Side-chain swaps in a minibinder against a NUDIX domain-containing protein

The starting design is a helical, 72-residue minibinder that sits against loops, strands and a helix of its target, a NUDIX domain-containing protein from Pseudomonadota. All structures and outcomes here are computed predictions, not measurements.

Target: MSPVPVPSFHESYLGRLRGVVGDRLLLMPGSRIVIEGEGGRVLLQRRSDFGVWGIPGGVPEEGEGIVDAIVRETREETGLTVLDPRPFGYACHPDFETIRYPNGHVCQYFSLMFCATSFEGALGGSDGESLELAWFAPESLPSMLPNMRRSVEAYVRFKTTGAFQMI

Starting design: MREFTEDEKKALEIVKRLKAGEQPSDEELIEAGYLISKDPIKRGWAIQMAPVLAAPGLSAEEGLEELIEYAR

Here is the predicted structure of the unmutated complex.
């Protein structure tokens, strides 16, 4: 079974909004999460045919709170249910948060960054998606999308300083 | 292959470093984006895609051409 983002895209808030506004630049809310496991390693993901890694995340739907959204996205993407997601920063730099999709649509994201050290379940790729999931030491990160690398680095600074991270 | 401008040659060095497995600083990535586009929106999406376009299968010069086209 192949991934089918287009049908669920048309039902999503973003997909419905695109049906009204076309290809106009959208300013979008988002969320992403640094999940910390044993030994301080962080959970990364990538599609199996891409060479770059990221962290779980997504866009909230209408009526969905941002905490519920990140819990849902994490479960869908990794199989894990995070138990105590905590906000640690906000990712809003336009040079790192502007995404052009293959169809030419552009979103500029404003994303709340969460972390979690408590979770249940077993790692599993999402059904219908070919995501690789692996734990990495933050000192030895693989090749990552720039916005995602910045988020992991911000998490390390948050742990060291206690300061809320604006990136 | 066409001749690159001086600005494009500076951006090419960033692409070569990405292909060599180096991680340029955020400031260096922003500066390379400025060399590719003056439009802050197009600069942003070009910066985000640079590691993808530096992946295997393209030379550094081909990757830079893809970034320039991506930022048009």
């Amino acid at each position: 079974m192949s991934p089918v983002p287009v049908p669920s895209f048309h039902e999503s808030y973003l997909g419905r909004l695109r049906g009204v506004v076309g290809d106009r630049l959208l300013l979008m809310p988002g969320s992403r999460i640094v999940i910390e496991g044993e030994g301080g390693r962080v959970l990364l993901q990538r599609r199996s045919d891409f060479g770059v890694w990221g962290i779980p995340g997504g866009v909230p739907e209408e009526g969905e709170g941002i905490v519920d959204a990140i819990v849902r996205e994490t479960r869908e993407e990794t199989g894990l249910t995070v138990l105590d997601p905590r906000p640690f920063g906000y990712a809003c730099h336009p040079d790192f948060e502007t995404i052009r999709y293959p169809n030419g649509h552009v979103c500029q994201y404003f994303s709340l960054m969460f972390c979690a050290t408590s979770f249940e379940g077993a790692l599993g790729g999402s059904d219908g998606e070919s995501l690789e999931l692996a734990w990495f030491a933050p000192e030895s990160l693989p090749s990552m999308l720039p916005n995602m690398r910045r988020s992991v680095e911000a998490y390390v600074r948050f742990k060291t300083t206690g300061a809320f991270q604006m990136i | 292959m066409r001749e690159f401008t001086e600005d494009e040659k500076k951006a090419l060095e960033i692409v070569k470093r990405l292909k060599a497995g180096e991680q340029p600083s955020d400031e260096e990535l922003i500066e390379a984006g400025y060399l590719i586009s003056k439009d802050p929106i197009k600069r942003g999406w070009a910066i985000q895609m640079a590691p993808v376009l530096a992946a295997p299968g393209l030379s550094a010069e081909e990757g830079l051409e893809e970034l320039i086209e991506y930022a048009r």

The binder's second helix gathers D26, L29 and I30 around target F96, with Q23 on the preceding loop reaching target R149. Its third helix runs past target D95, R100, P146 and N147, and its fourth brings Y70 to target R100. Each trial modifies the best design so far, called the template.

Trial 1 combines Q23N and D26L. Binder Q23 hydrogen-bonds to target R149, while D26 lies against target F96 and forms a salt bridge with target R150. Predicted binding after these swaps is far weaker, and the template stands. No reliable pose emerges. Leucine cannot pair with arginine and asparagine shortens the reach of position 23, so either could contribute.

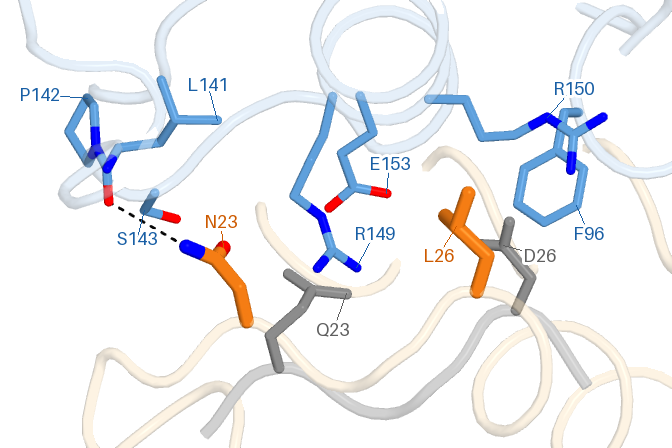
D26L and Q23N near target F96, R149 and R150, with old side chains gray, new ones orange and target residues blue. Dashes in these pictures mark polar contacts in a single prediction; the text counts only contacts that most of the models share.

Trial 2 makes L29F and R43K. Binder L29 touches target F96, and R43 forms a salt bridge with target D95. Relative to the template, the pair greatly weakens the predicted association and is dropped. The binder has no dependable placement, and since both swaps conserve general chemistry, the cause is unclear.

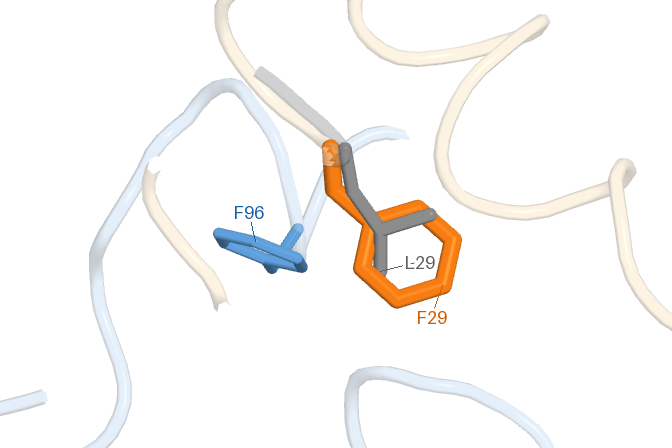
L29F beside target F96.

Trial 3 pairs L29G, at the contact with target F96, with G44R, where the binder's glycine only grazes target P94, D95 and T98. Predicted binding goes sharply down, and neither swap is kept. The complex is left uncertain. Glycine removes a hydrophobic contact and tends to destabilize helices, while arginine may not fit the space at position 44.

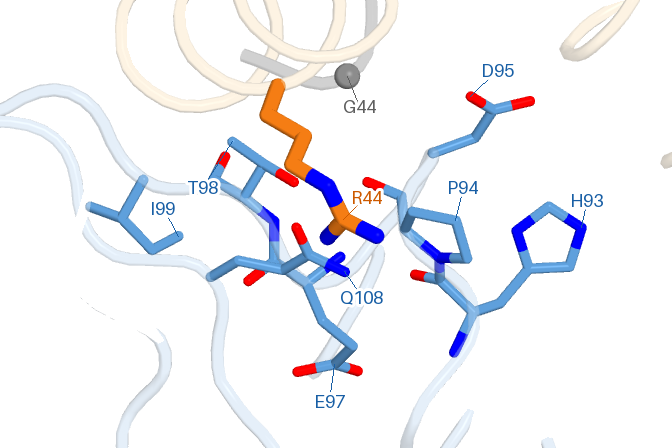
G44R, overlaid on the earlier pose, near target P94, D95 and T98.

Trial 4 introduces I30N and I47Y. Both binder isoleucines rest on target F96, and I47 also meets target D95. In this variant the modelled interaction is much weakened, so the template is unchanged. No trustworthy pose results. A polar amide and a bulky ring may spoil the nonpolar fit around the phenylalanine.

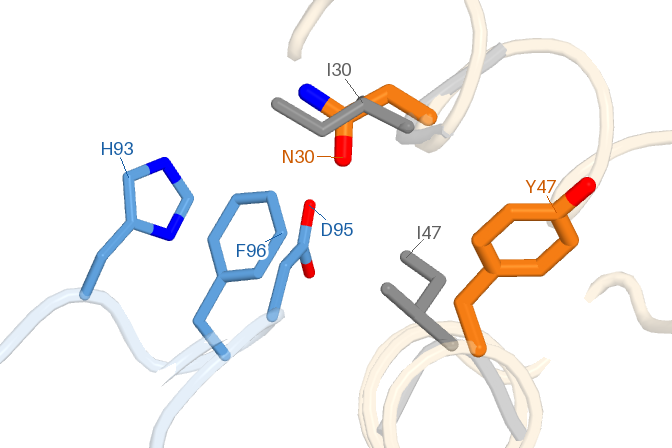
I47Y and I30N near target H93, D95 and F96.

Trial 5 tests D26N and G44V, replacing the binder's partner for target R150 and the glycine near target D95. Computed binding worsens greatly, and the pair is discarded. The binding position is unresolved. Asparagine keeps aspartate's size without its charge, and valine adds branched bulk, so lost attraction and crowding are both plausible.

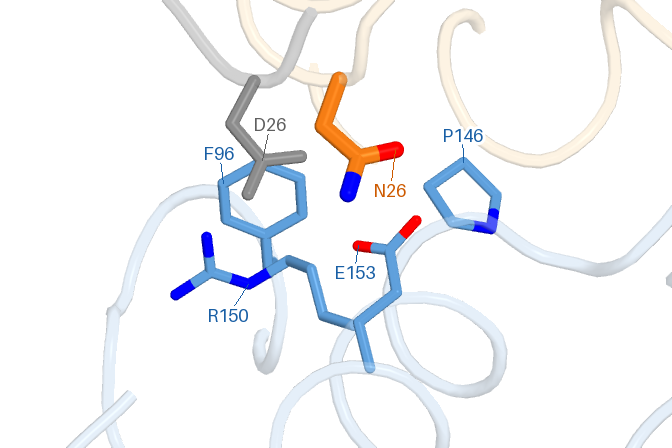
D26N near target F96, R150 and E153.

Trial 6 again neutralizes the partner of target R150 with D26N, now alongside I41E, where the binder's isoleucine contacts target L25. Predicted binding is far weaker, and the template stays. Again no pose is reliable. The shared D26N casts suspicion on the lost charge, although glutamate beside a leucine may carry its own cost.

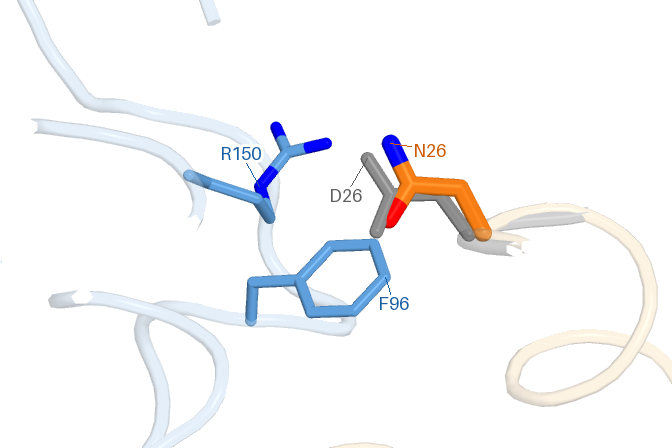
D26N, overlaid on the earlier pose, near target F96 and R150.

Trial 7 combines I41V and W45E. Binder I41 touches target L25, and W45 lies across target T98, R100 and V106. The pair strengthens the predicted association and becomes the template. V41 only brushes target L25, T98 and V106. E45 keeps contact with target R100 and V106 and adds a salt bridge to that arginine, which is now also close to the like-charged binder K42. The new ion pair is a likely benefit, but the swaps are not tested separately.

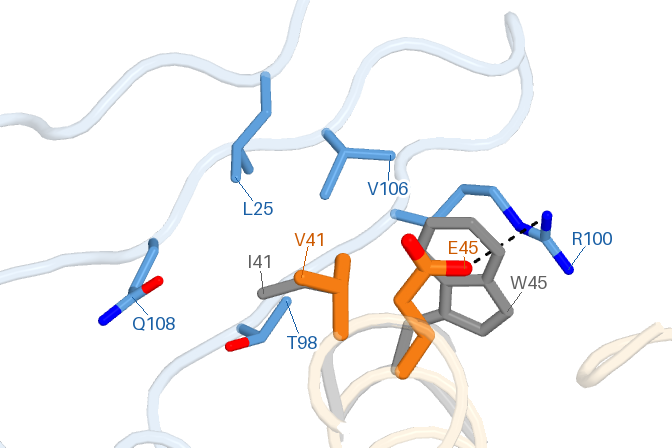
W45E and I41V near target L25, T98, R100 and V106.

Trial 8 makes K42N and Y70K. Binder K42 sits near the positive charge of target R100, while Y70 lies against that arginine and shares backbone hydrogen bonds with it. Modelled binding drops steeply, and both swaps are set aside. No credible pose remains. Any relief from removing one lysine may be outweighed by putting another in place of the ring beside the arginine.

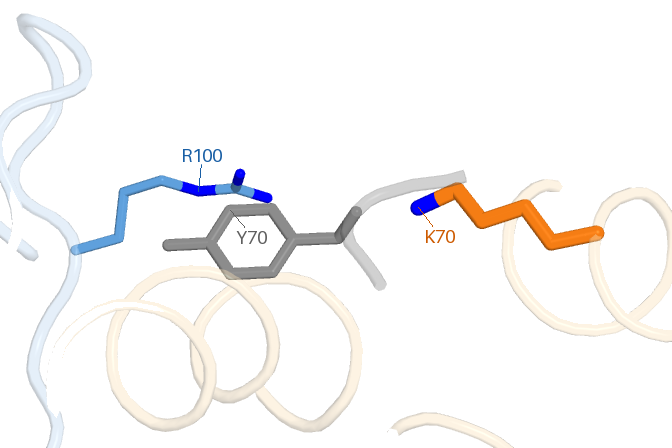
Y70K, overlaid on the earlier pose, beside target R100.

Trial 9 introduces L29M and P51A, at the binder's contacts with target F96 and P146, respectively. In this variant the predicted interaction is greatly weakened, and the template holds. The placement is uncertain. Both replacements are nonpolar, suggesting that shape matters here, or that proline's constraint on the backbone does.

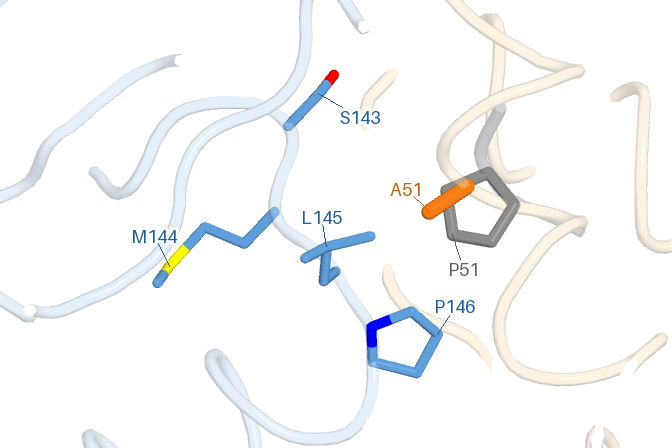
P51A near target L145 and P146.

Trial 10 tests D26E and I30Y. Both original binder residues touch target F96, and in this template D26 bridges to target R149 as well as R150. Computed binding worsens markedly, so neither swap carries forward. No dependable pose is found despite the retained charge. Glutamate's extra length or tyrosine's bulk may be responsible.

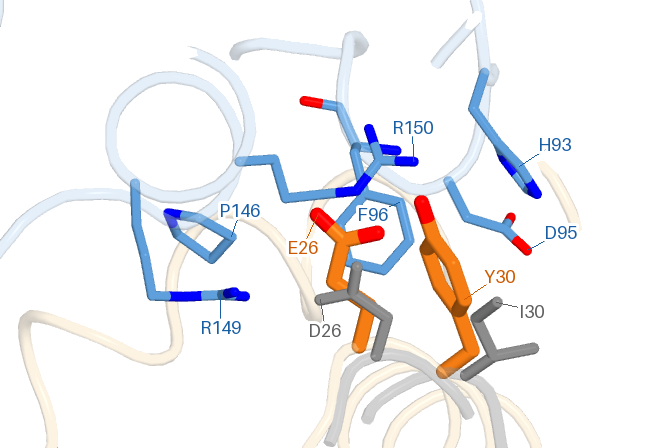
D26E and I30Y, overlaid on the earlier pose, near target F96, R149 and R150.

Trial 11 pairs Q23M with R43I, replacing the binder's hydrogen bond partner for target R149 and its salt bridge partner for target D95. Predicted binding after these swaps is far weaker, and they are dropped. The complex is unresolved, plausibly because hydrophobic side chains cannot supply either polar interaction.

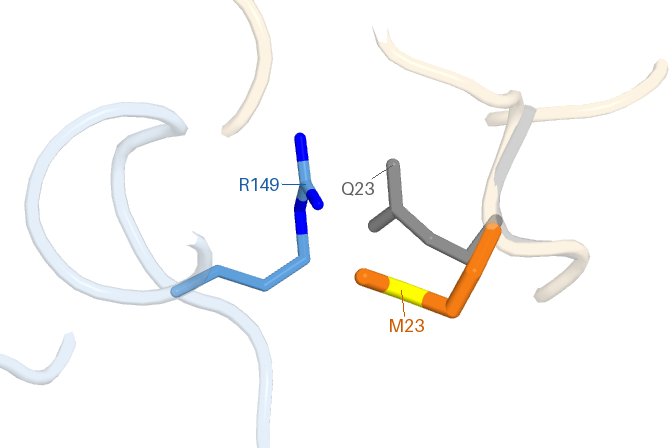
Q23M, overlaid on the earlier pose, beside target R149.

Trial 12 combines L29Y and Y70E, where the binder's leucine meets target F96 and its tyrosine meets target R100. Relative to the template, the pair weakens the predicted association and is not kept. Y29 touches target F96 and P146, so a ring can fit here. E70 forms a salt bridge with target R100, but tyrosine's packing and hydrogen bonds disappear, as does the bridge from binder D26 to target R149. These losses apparently outweigh the gains.

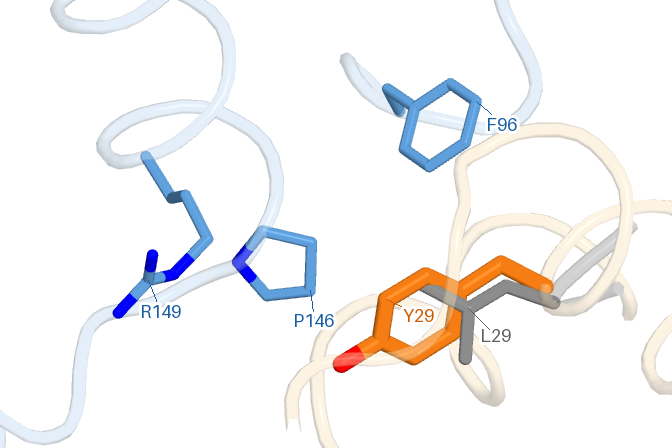
L29Y near target F96, P146 and R149.

Trial 13 makes L53F in the binder's third helix and P56Q in the following loop. Neither original residue touches the target consistently. Predicted binding goes up, and this variant becomes the template. The new residues also lack steady target contacts, so contacts do not explain the gain. An effect on the binder's own fold is possible.

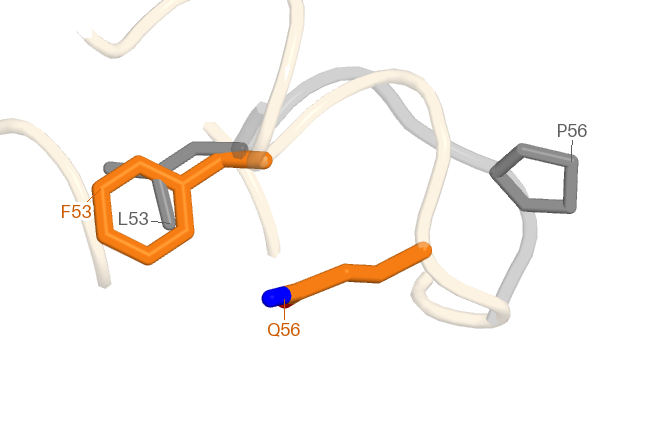
L53F and P56Q, with no target residue close enough to draw.

Trial 14 introduces D26R and E45Q. Binder D26 pairs with target R149 and R150, and E45 with target R100. In this variant the modelled interaction is much weakened, and the template stands. No reliable pose forms. Both acidic partners are gone, and R26 would probably be repelled by the neighboring target arginines.

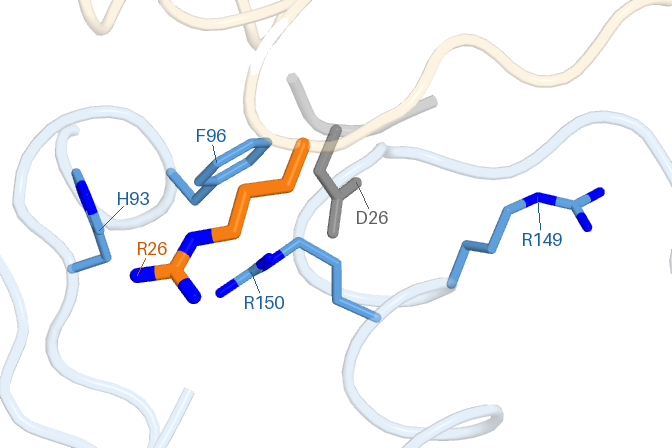
D26R near target F96, R149 and R150.

Trial 15 tests G57D in a binder loop and G63A in the fourth helix, two sites without persistent target contact. Computed binding improves, and both swaps join the template. Neither new side chain engages the target steadily. Replacing glycines may stiffen the binder, and alanine suits a helix, but the contacts offer no explanation.

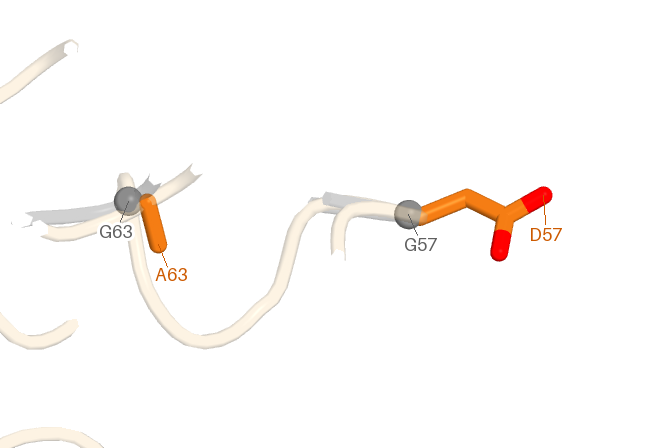
G57D and G63A, with no target residue close enough to draw.

Trial 16 pairs Q23Y with L29K. Binder Q23 hydrogen-bonds to target R149, and L29 rests on target F96. Predicted binding is far weaker, and the pair is discarded. Both new residues still touch those partners, but the hydrogen bond is lost, and binder D26 no longer packs against target R150 or lies near target E153. Mere contact seems a poor substitute for the original polar and hydrophobic matches.

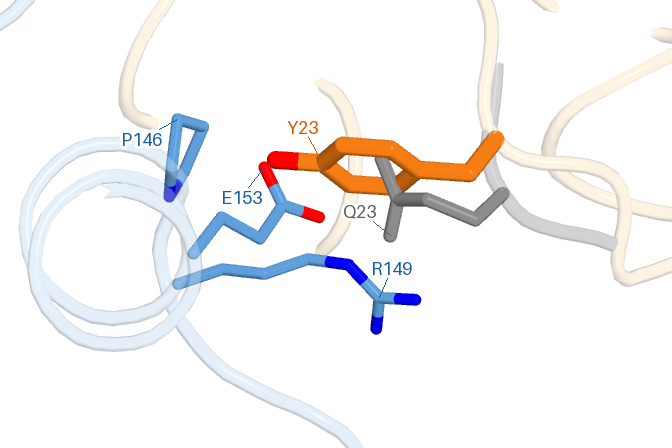
Q23Y near target P146, R149 and E153.

Trial 17 combines Q23N and R43E, at the binder's links to target R149 and D95. The pair greatly weakens the predicted association, leaving the template unchanged. N23 still touches target R149 but hydrogen-bonds instead to the backbone of target P142 and M144. E43 places a negative charge beside target D95, a likely penalty. Other contacts shift too: binder L29 reaches target P146, while binder E45 and Y70 lose their packing on target V106 and R100, respectively.

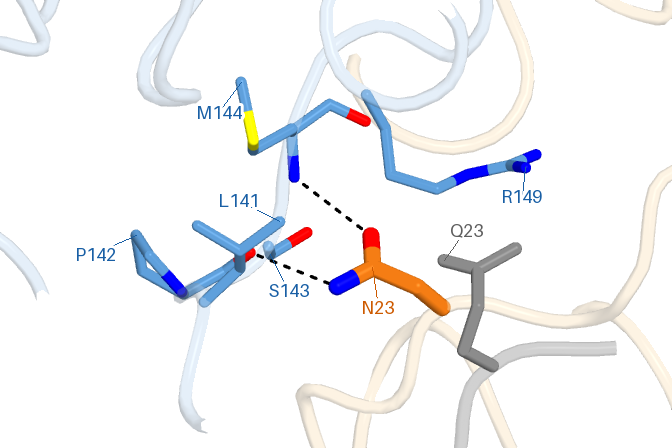
Q23N near target P142, M144 and R149.

Trial 18 makes R43K and Q48D. Binder R43 pairs with target D95, while Q48 lies against target I99, L145 and N147 and hydrogen-bonds to that asparagine's side chain and backbone. Predicted binding falls sharply, and neither swap is kept. K43 preserves the salt bridge, whereas the shorter D48 only skims its neighbors and loses the hydrogen bonds. This points to Q48D as the likelier cause, without isolating it.

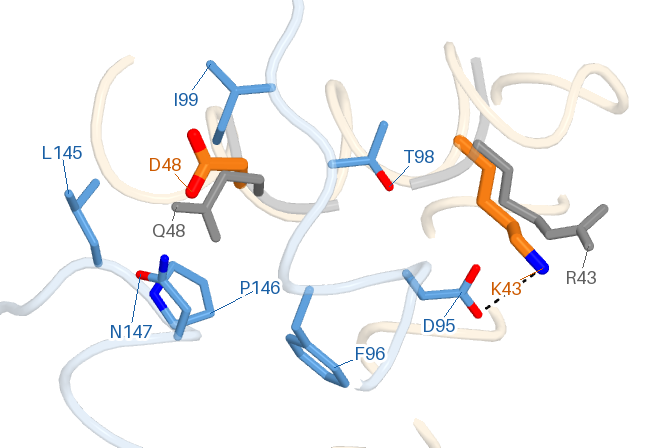
Q48D and R43K near target D95, I99, L145 and N147.

The best design overall is the template from trial 15, carrying I41V, W45E, L53F, P56Q, G57D and G63A. Its interface is confidently modelled, and its predicted binding is far better than that of the starting design.

Final design: MREFTEDEKKALEIVKRLKAGEQPSDEELIEAGYLISKDPVKRGEAIQMAPVFAAQDLSAEEALEELIEYAR

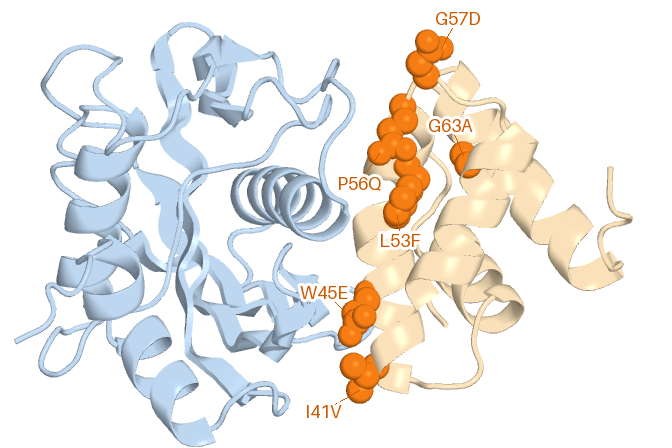
The final complex, with the target pale blue, the binder pale orange and side chains that differ from the start as orange spheres.

For this target, the predictions favor a hydrophobic patch supported by matched charges, although paired swaps leave individual contributions uncertain. Target F96 is best served by the aliphatic binder residues L29, I30 and I47. Binder P51 covers target P146, and binder V52 meets the target's own V52. The favored charges are binder D26 beside target R149 and R150, binder R43 beside target D95, and binder E45 beside target R100, which binder Y70 also contacts. Glutamines at binder positions 23 and 48 have the reach to hydrogen-bond with target R149 and N147.

The predictions argue against replacing binder D26, reversing the charge at position 43, shortening either glutamine, enlarging G44, or putting polar or aromatic residues in the patch around target F96. They also disfavor trading binder Y70 for a charged residue, even one that makes a salt bridge. Beyond the interface, they favor keeping the binder pairs F53 with Q56 and D57 with A63.